Interviewer: How does a binder get hold of a surface where oily and aromatic side chains sit among charges and polar backbone groups? That is the problem posed by this site on an immunity protein 45 domain-containing protein from Pseudomonadota.

The target sequence is: MDTADLQPQIRADWQPLSQLVVPGLWRGTVLRITAAQWPYEPVVDLMCLESRVSDCGLSLIVCTGQKAGLTLIELPLEAKFQPDASSLSVEWLRANWGRWIYPECSVEQVLVIPQYPSNMCINHREAAASLDLQVE

The starting minibinder, 93 residues long, is: MELKASSSIKALLKAINEQSPELAELKAKHGISDEEIVEYFDYDPEGFQLYRKLQQLEAKGEITEEEKAALAIELLAEARRGGDPEEFLRRAR

A model of the two together, with the target as the first chain:
């Protein structure tokens, strides 16, 4: 059976981590915690980045909220999907989410997107317009 | 006045105050309150990152849960004295 085409199943839309069919996630992947259960905000995004200090070469950085810009974790060697791959094992993430990543939410509360879409990287004019809507 | 605490820090406080007489004594020796622990590790960016480093060491099996809690107390004590808690952690390893 040829399953090489399963990579398109990581859609531009958010998908539950617990239900992904692909085995690996590349750098730039965003993990959205929809029930963060910490004192700052109920939803927070993490991004998978390359890291020189990580044993597997990947880290998770907080992208949103009060803790944005801080490193959440330098991922261990076991988190790699394959020895030569710059990708994160989905199976490892599911099995080790509570121990390694964020015990306060279950994997069923984690959404994944392979990268932020380009239209979500809002230019200055769109960001300013969105901010004006909050002033009302 | 009660600060909101993350589930991780609530578990830390339980381990310190209810599950280990040695940790409760260490906390008392430094004069550290529950509120100071929450404030540093949940609200201060430096404290947040240091606690994440402790959690990572625990996940690797390099420290136990009890050692993690003891180090958390010592890191806060170091920060309170105006020291360098990150350097303290590097030397304590």
């Amino acid at each position: 059976m040829d399953t090489a085409d399963l990579q398109p199943q990581i859609r531009a839309d958010w998908q539950p981590l617990s239900q992904l069919v692909v085995p690996g996630l590349w750098r730039g992947t965003v993990l959205r915690i929809t029930a963060a259960q910490w004192p700052y905000e109920p939803v927070v995004d993490l991004m998978c980045l390359e890291s020189r200090v990580s044993d597997c070469g990947l880290s998770l950085i907080v992208c949103t909220g009060q803790k944005a810009g801080l490193t959440l974790i330098e991922l261990p060697l076991e988190a790699k999907f394959q020895p030569d791959a710059s990708s994160l094992s989905v199976e490892w993430l599911r099995a080790n989410w509570g121990r390694w990543i964020y015990p306060e939410c279950s994997v069923e509360q984690v959404l994944v997107i392979p990268q932020y879409p380009s239209n979500m990287c809002i230019n200055h004019r769109e960001a300013a317009a969105s901010l004006d809507l909050q002033v009302e | 006045m009660e600060l909101k605490a993350s589930s991780s820090i609530k578990a830390l406080l339980k381990a310190i105050n209810e599950q280990s007489p040695e940790l409760a004594e260490l906390k008392a020796k430094h004069g550290i309150s529950d509120e100071e622990i929450v404030e540093y590790f949940d609200y201060d960016p430096e404290g947040f990152q240091l606690y994440r480093k402790l959690q990572q060491l625990e996940a690797k099996g390099e420290i136990t849960e009890e050692e993690k809690a003891a180090l958390a107390i010592e890191l806060l004590a170091e920060a309170r004295r105006g020291g360098d808690p990150e350097e303290f952690l590097r030397r304590a390893r």

Designer: Every structure and binding outcome here is computed, not measured. Each round alters the running best, and its changes carry forward only if the prediction improves.

Interviewer: Would S to A at position 7 and Q to H at position 55 make binding worse or better?

Designer: Far better, by prediction, so this becomes the running best. In the binder's first helix, A7 stays against target E104 and adds a backbone-to-backbone hydrogen bond with target Q37. In its fourth helix, Q55 has no steady partner, whereas H55 hydrogen-bonds to the target backbone at R99 and W100. Either new attachment could explain the gain.

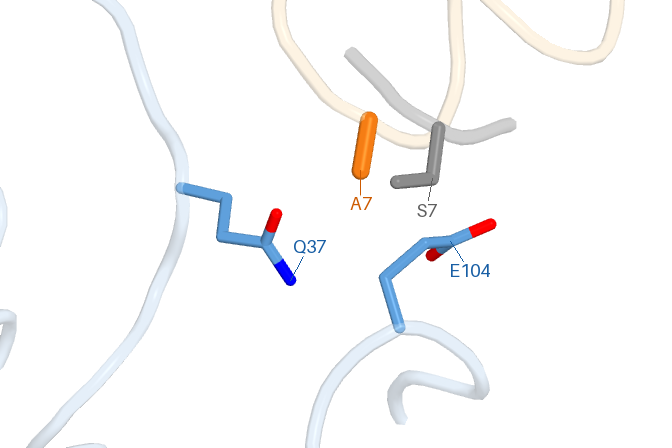
S to A at position 7, with the old side chain gray, the new one orange, and target Q37 and E104 blue. Each close-up shows one of several predicted models, with close polar atoms joined by dashes; the text follows the consensus of the predictions, so the two can differ.

Interviewer: Do Y to W at position 43 and F to L at position 48 weaken or strengthen the grip?

Designer: They greatly weaken the predicted grip. Binder Y43, in the third helix, rests on target P39 and Y40, and binder F48 on target W38, K67 and L70. The variant cannot be placed reliably, so a poorer shape match is only an inference.

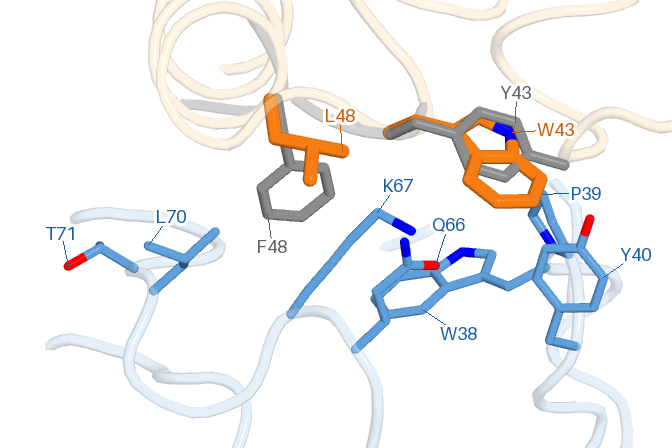
Y to W at position 43 and F to L at position 48, overlaid on the earlier pose near target W38, P39, Y40 and K67.

Interviewer: What do you anticipate from A to T at position 5 and K to E at position 60?

Designer: A decline in predicted binding. In a binder loop, A5 grazes target Q37 and P39, while T5 has no lasting contact. Both K60 and E60 lie against target W100, so the contacts say little about the charge reversal. Binder Y43 also leaves target P39.

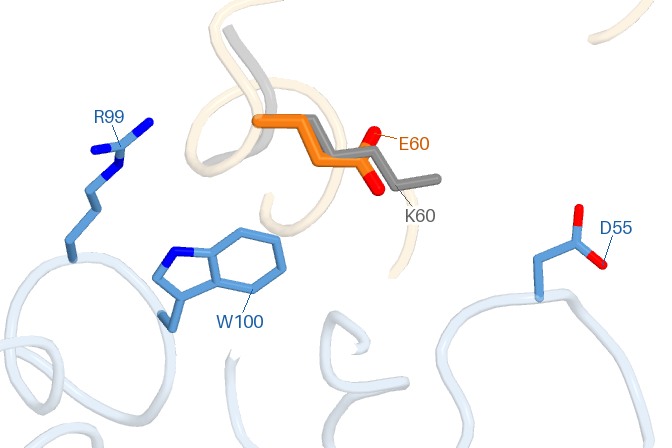
K to E at position 60, beside target D55, R99 and W100.

Interviewer: Does binding get worse or better with Y to K at position 43 and R to F at position 52?

Designer: Far worse, the prediction says, with no dependable placement. Binder R52 hydrogen-bonds to the target backbone at L72 and I101, which a phenylalanine side chain cannot do. Losing the ring at binder position 43 may also contribute.

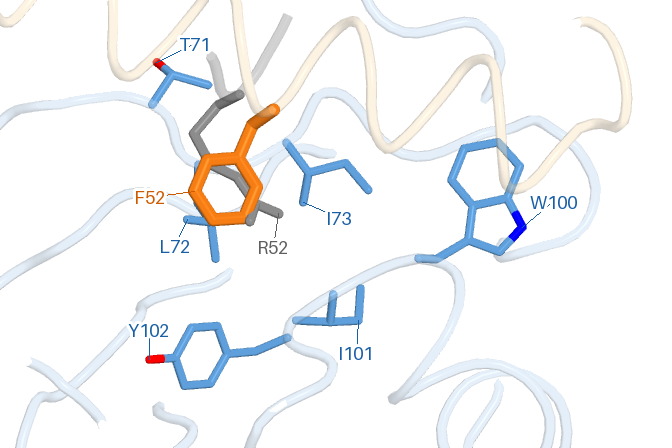
R to F at position 52, near target L72, W100 and I101.

Interviewer: Is the interaction reinforced by A to N at position 5, Y to Q at position 43 and H to D at position 55?

Designer: No, it is predicted to be severely undermined, and the new contacts are uncertain. Aspartate may suit the target backbone at R99 and W100 poorly because, unlike histidine, its side chain cannot donate a hydrogen bond. The three effects cannot be separated, though.

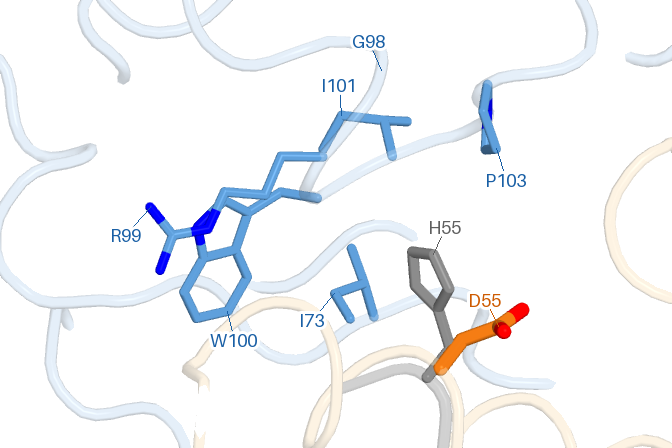
H to D at position 55, overlaid on the earlier pose near target R99, W100 and P103.

Interviewer: With F to E at position 48 and R to V at position 52, is the complex more or less stable?

Designer: Much less stable, as modelled. Binder E48 forms a salt bridge with target K67 but gives up the ring's contacts with target W38 and L70. Binder V52 touches target L70 and L72 without arginine's hydrogen bonds. The new charge pair apparently cannot cover those losses.

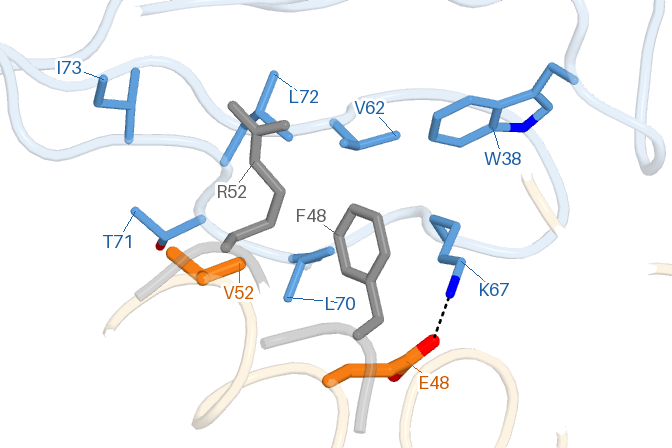
F to E at position 48 and R to V at position 52, near target W38, K67, L70 and L72.

Interviewer: Would Y to L at position 43 and P to W at position 45 make binding worse or better?

Designer: Far worse in the prediction. The compact binder P45, early in the fourth helix, sits against target L70. Adding bulk there while removing the nearby tyrosine ring might spoil the fit, but no trustworthy arrangement emerges to show how.

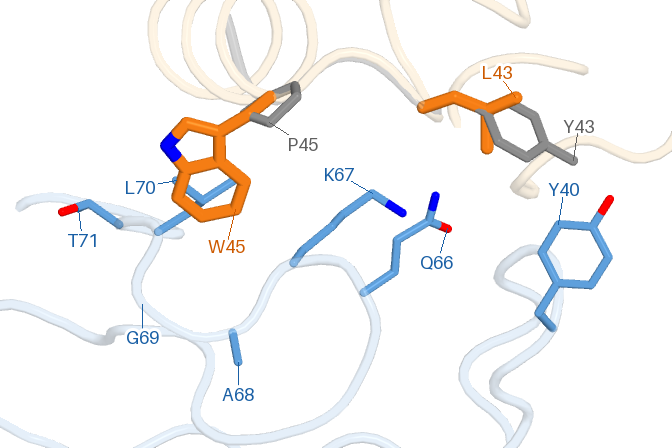
Y to L at position 43 and P to W at position 45, overlaid on the earlier pose near target Y40, K67 and L70.

Interviewer: Do Q to L at position 49 and K to H at position 60 loosen or tighten the grip?

Designer: They loosen the modelled grip sharply. Binder L49 still touches target L70 and T71 but lacks glutamine's hydrogen bond to the T71 backbone. Binder H60, like lysine, meets target W100. Such modest differences do not clearly explain so large a drop.

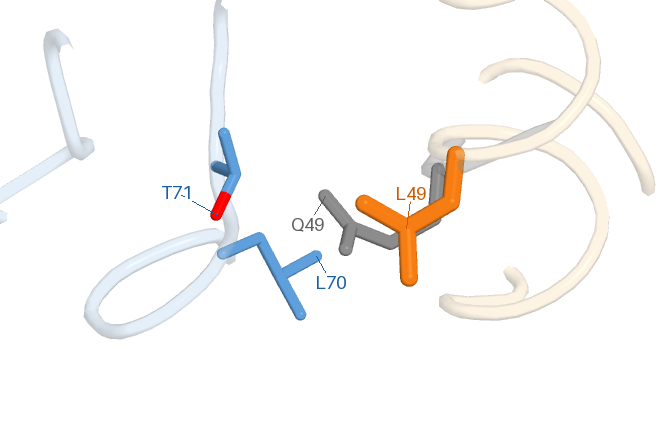
Q to L at position 49, beside target L70 and T71.

Interviewer: What would you expect from P to W at position 45 and A to E at position 59?

Designer: A steep decline in computed binding. Binder W45 reaches beyond target L70 to W38, Y40, K67 and L72, but the binder shifts. Its E59 loses alanine's backbone hydrogen bond to target R99 and contact with W100, and its A7 loses the bond to target Q37. Extra local packing seems to come at the expense of the wider fit.

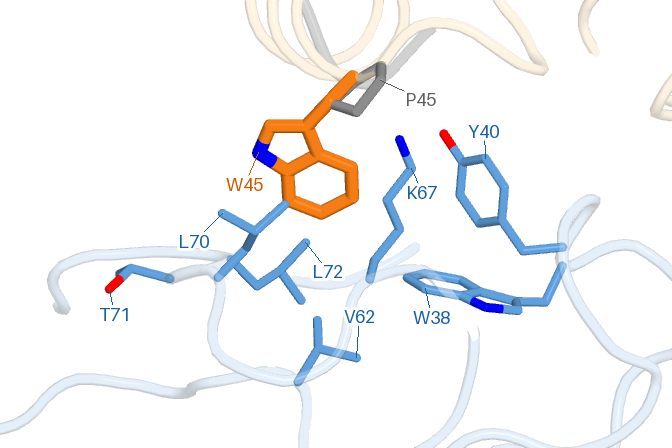
P to W at position 45, with the old binder laid onto the new pose, near target W38, Y40, K67 and L70.

Interviewer: Is binding worse or better with A to V at position 7 and Q to N at position 56?

Designer: It is predicted to be far worse. Binder V7 still touches target Q37 and E104 but loses the backbone bond to Q37. The shorter N56 keeps target I73 and lets go of E74. Branching at one position or reduced reach at the other may be responsible.

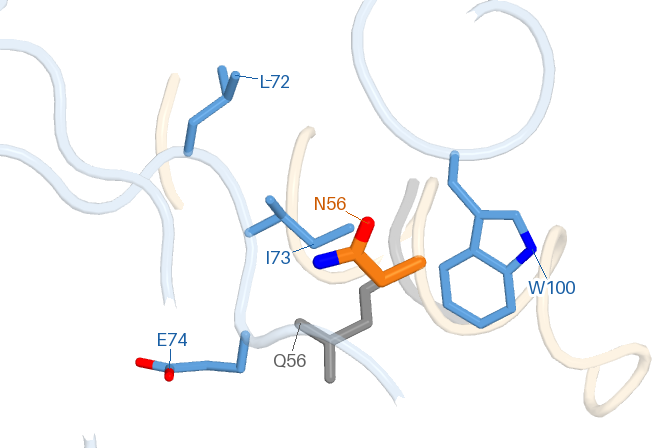
Q to N at position 56, near target I73 and E74.

Interviewer: Are R to H at position 52 and A to K at position 59 likely to reinforce the interaction?

Designer: No, they are expected to undermine it badly, and the binder has no reliable placement. Histidine lacks arginine's reach between target L72 and I101, and lysine may crowd the spot where alanine meets target R99 and W100.

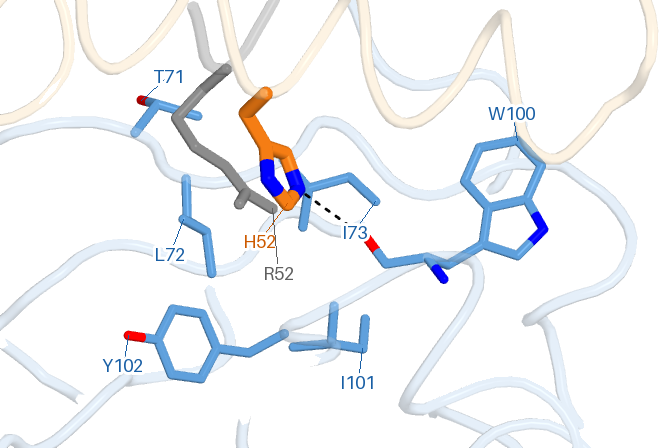
R to H at position 52, near target L72, W100 and I101.

Interviewer: If Y to F at position 43 accompanies R to H at position 52, is the complex more or less stable?

Designer: Much less stable, by prediction. Binder F43 keeps target Y40 but trades P39 for Q66 and K67. Binder H52 bonds to the target backbone at W100 and I101, instead of L72 and I101. Arginine's hydrogen-bonded bridge between strand and helix may be what is missing.

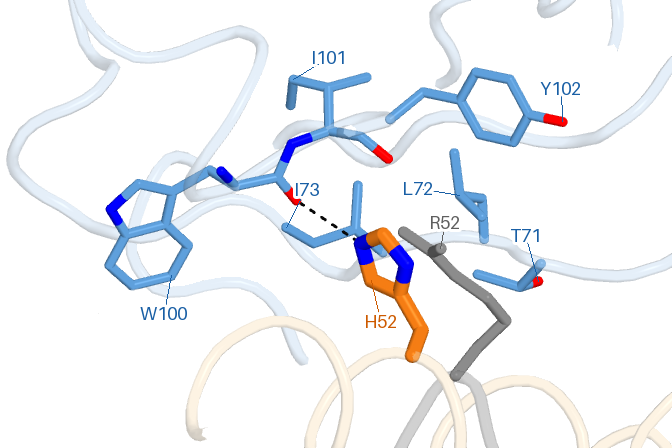
R to H at position 52, among target L72, I73, W100 and I101.

Interviewer: Would Y to A at position 43 and Q to K at position 56 make binding worse or better?

Designer: Far worse, as computed. Binder A43 abandons target P39 and Y40 and only brushes K67. Binder K56 replaces a hydrogen bond to the backbone of target E74 with a salt bridge to that residue, which seemingly does not offset the losses.

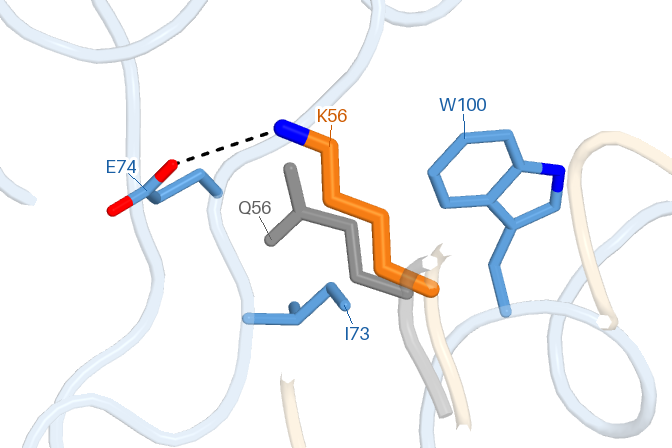
Q to K at position 56, beside target I73, E74 and W100.

Interviewer: Do H to D at position 55 and K to E at position 60 weaken or strengthen the hold?

Designer: They weaken the predicted hold greatly, leaving no credible arrangement. Both introduce negative charge where the binder meets target W100. Each also appears in an earlier losing round, which suggests acids suit this patch poorly, though neither is tested alone.

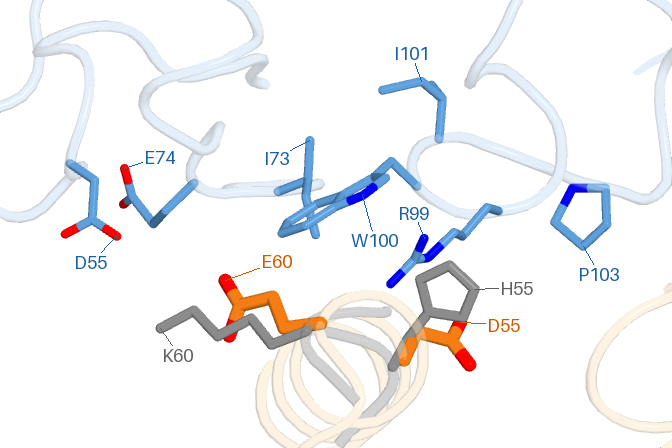
H to D at position 55 and K to E at position 60, overlaid on the earlier pose near target R99 and W100.

Interviewer: What do you anticipate from A to R at position 11 and K to M at position 60?

Designer: An improvement in predicted binding, and both join the running best. In the first helix, A11 has no steady partner, but R11 reaches target E104 for a salt bridge. Binder M60 keeps the contact with target W100, offering the ring a flexible, uncharged side chain. Either or both could help.

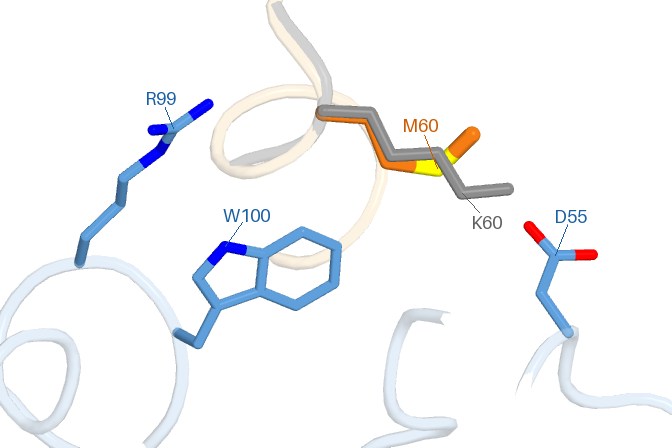
K to M at position 60, beside target D55, R99 and W100.

Interviewer: Does binding get worse or better with F to I at position 41 and R to Q at position 52?

Designer: Worse, according to the prediction. Binder position 41 goes from no steady contact to a faint one with target K67. Binder Q52 retains the hydrogen bond to target L72 but not to I101, again suggesting that spanning both matters.

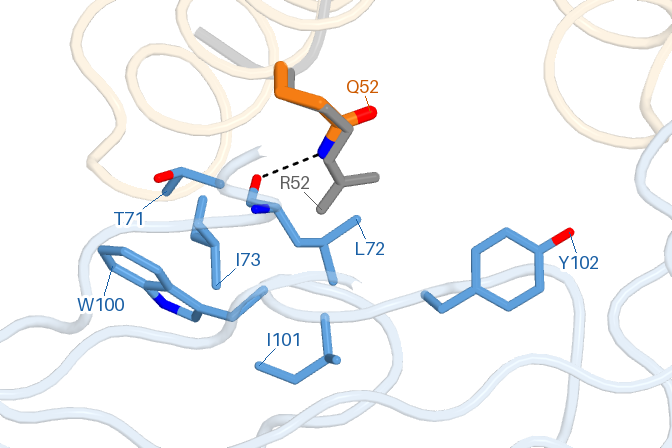
R to Q at position 52, near target L72 and I101.

Interviewer: Is the interaction reinforced by S to T at position 8, Y to F at position 43 and Q to N at position 49?

Designer: Yes, it is predicted to be reinforced, and all three are kept. Binder T8 and N49 lose their predecessors' hydrogen bonds to target E104 and T71, respectively, and only skim the surface. Binder F43 keeps target P39, while target Y40 now meets binder K4 instead. These contacts do not readily explain the gain.

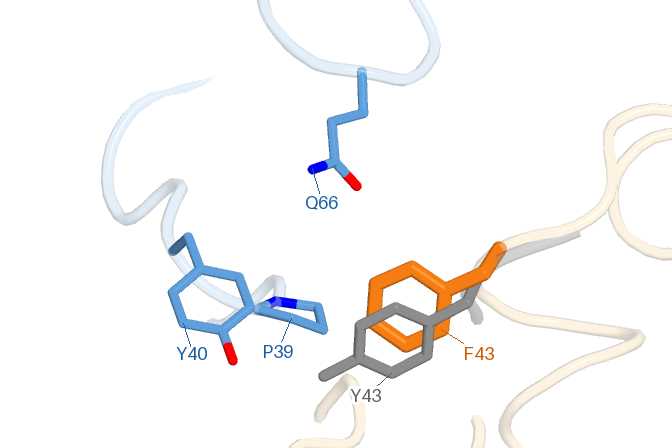
Y to F at position 43, beside target P39, Y40 and Q66.

Interviewer: Which design is best overall?

Designer: That last one, carrying A7, T8, R11, F43, N49, H55 and M60. Its interface is confidently modelled, and its predicted binding is far better than the starting design's.

Its sequence is: MELKASATIKRLLKAINEQSPELAELKAKHGISDEEIVEYFDFDPEGFNLYRKLHQLEAMGEITEEEKAALAIELLAEARRGGDPEEFLRRAR

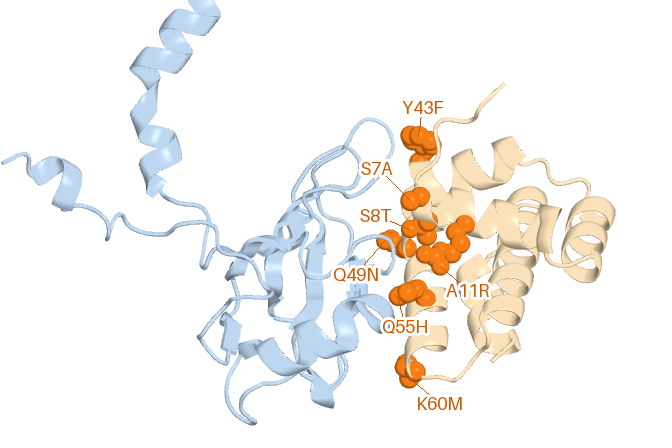
The whole final complex, with the target pale blue, the binder pale orange, and side chains that differ from the start as orange spheres.

Interviewer: What does this target want from a binder?

Designer: The predictions favor a helix that hydrogen-bonds to the target's backbone, with binder R52 spanning target L72 and I101, and binder H55 meeting target R99 and W100. Around these they favor nonpolar packing: binder F48 on target W38, K67 and L70, compact P45 on target L70, and small A59 and flexible M60 on target W100. Elsewhere they favor phenylalanine or tyrosine at position 43 against target P39, a small residue at position 7 beside target Q37, and arginine at position 11 facing target E104.

They disfavor designs that replace binder R52 or F48, enlarge position 45 or 59, put acids at 55 or 60, or swap Q56 for asparagine or lysine. Because the changes come in groups, each preference is an inference. Above all, the predictions argue against gaining a salt bridge or extra packing at the cost of the central backbone bonds and ring contacts.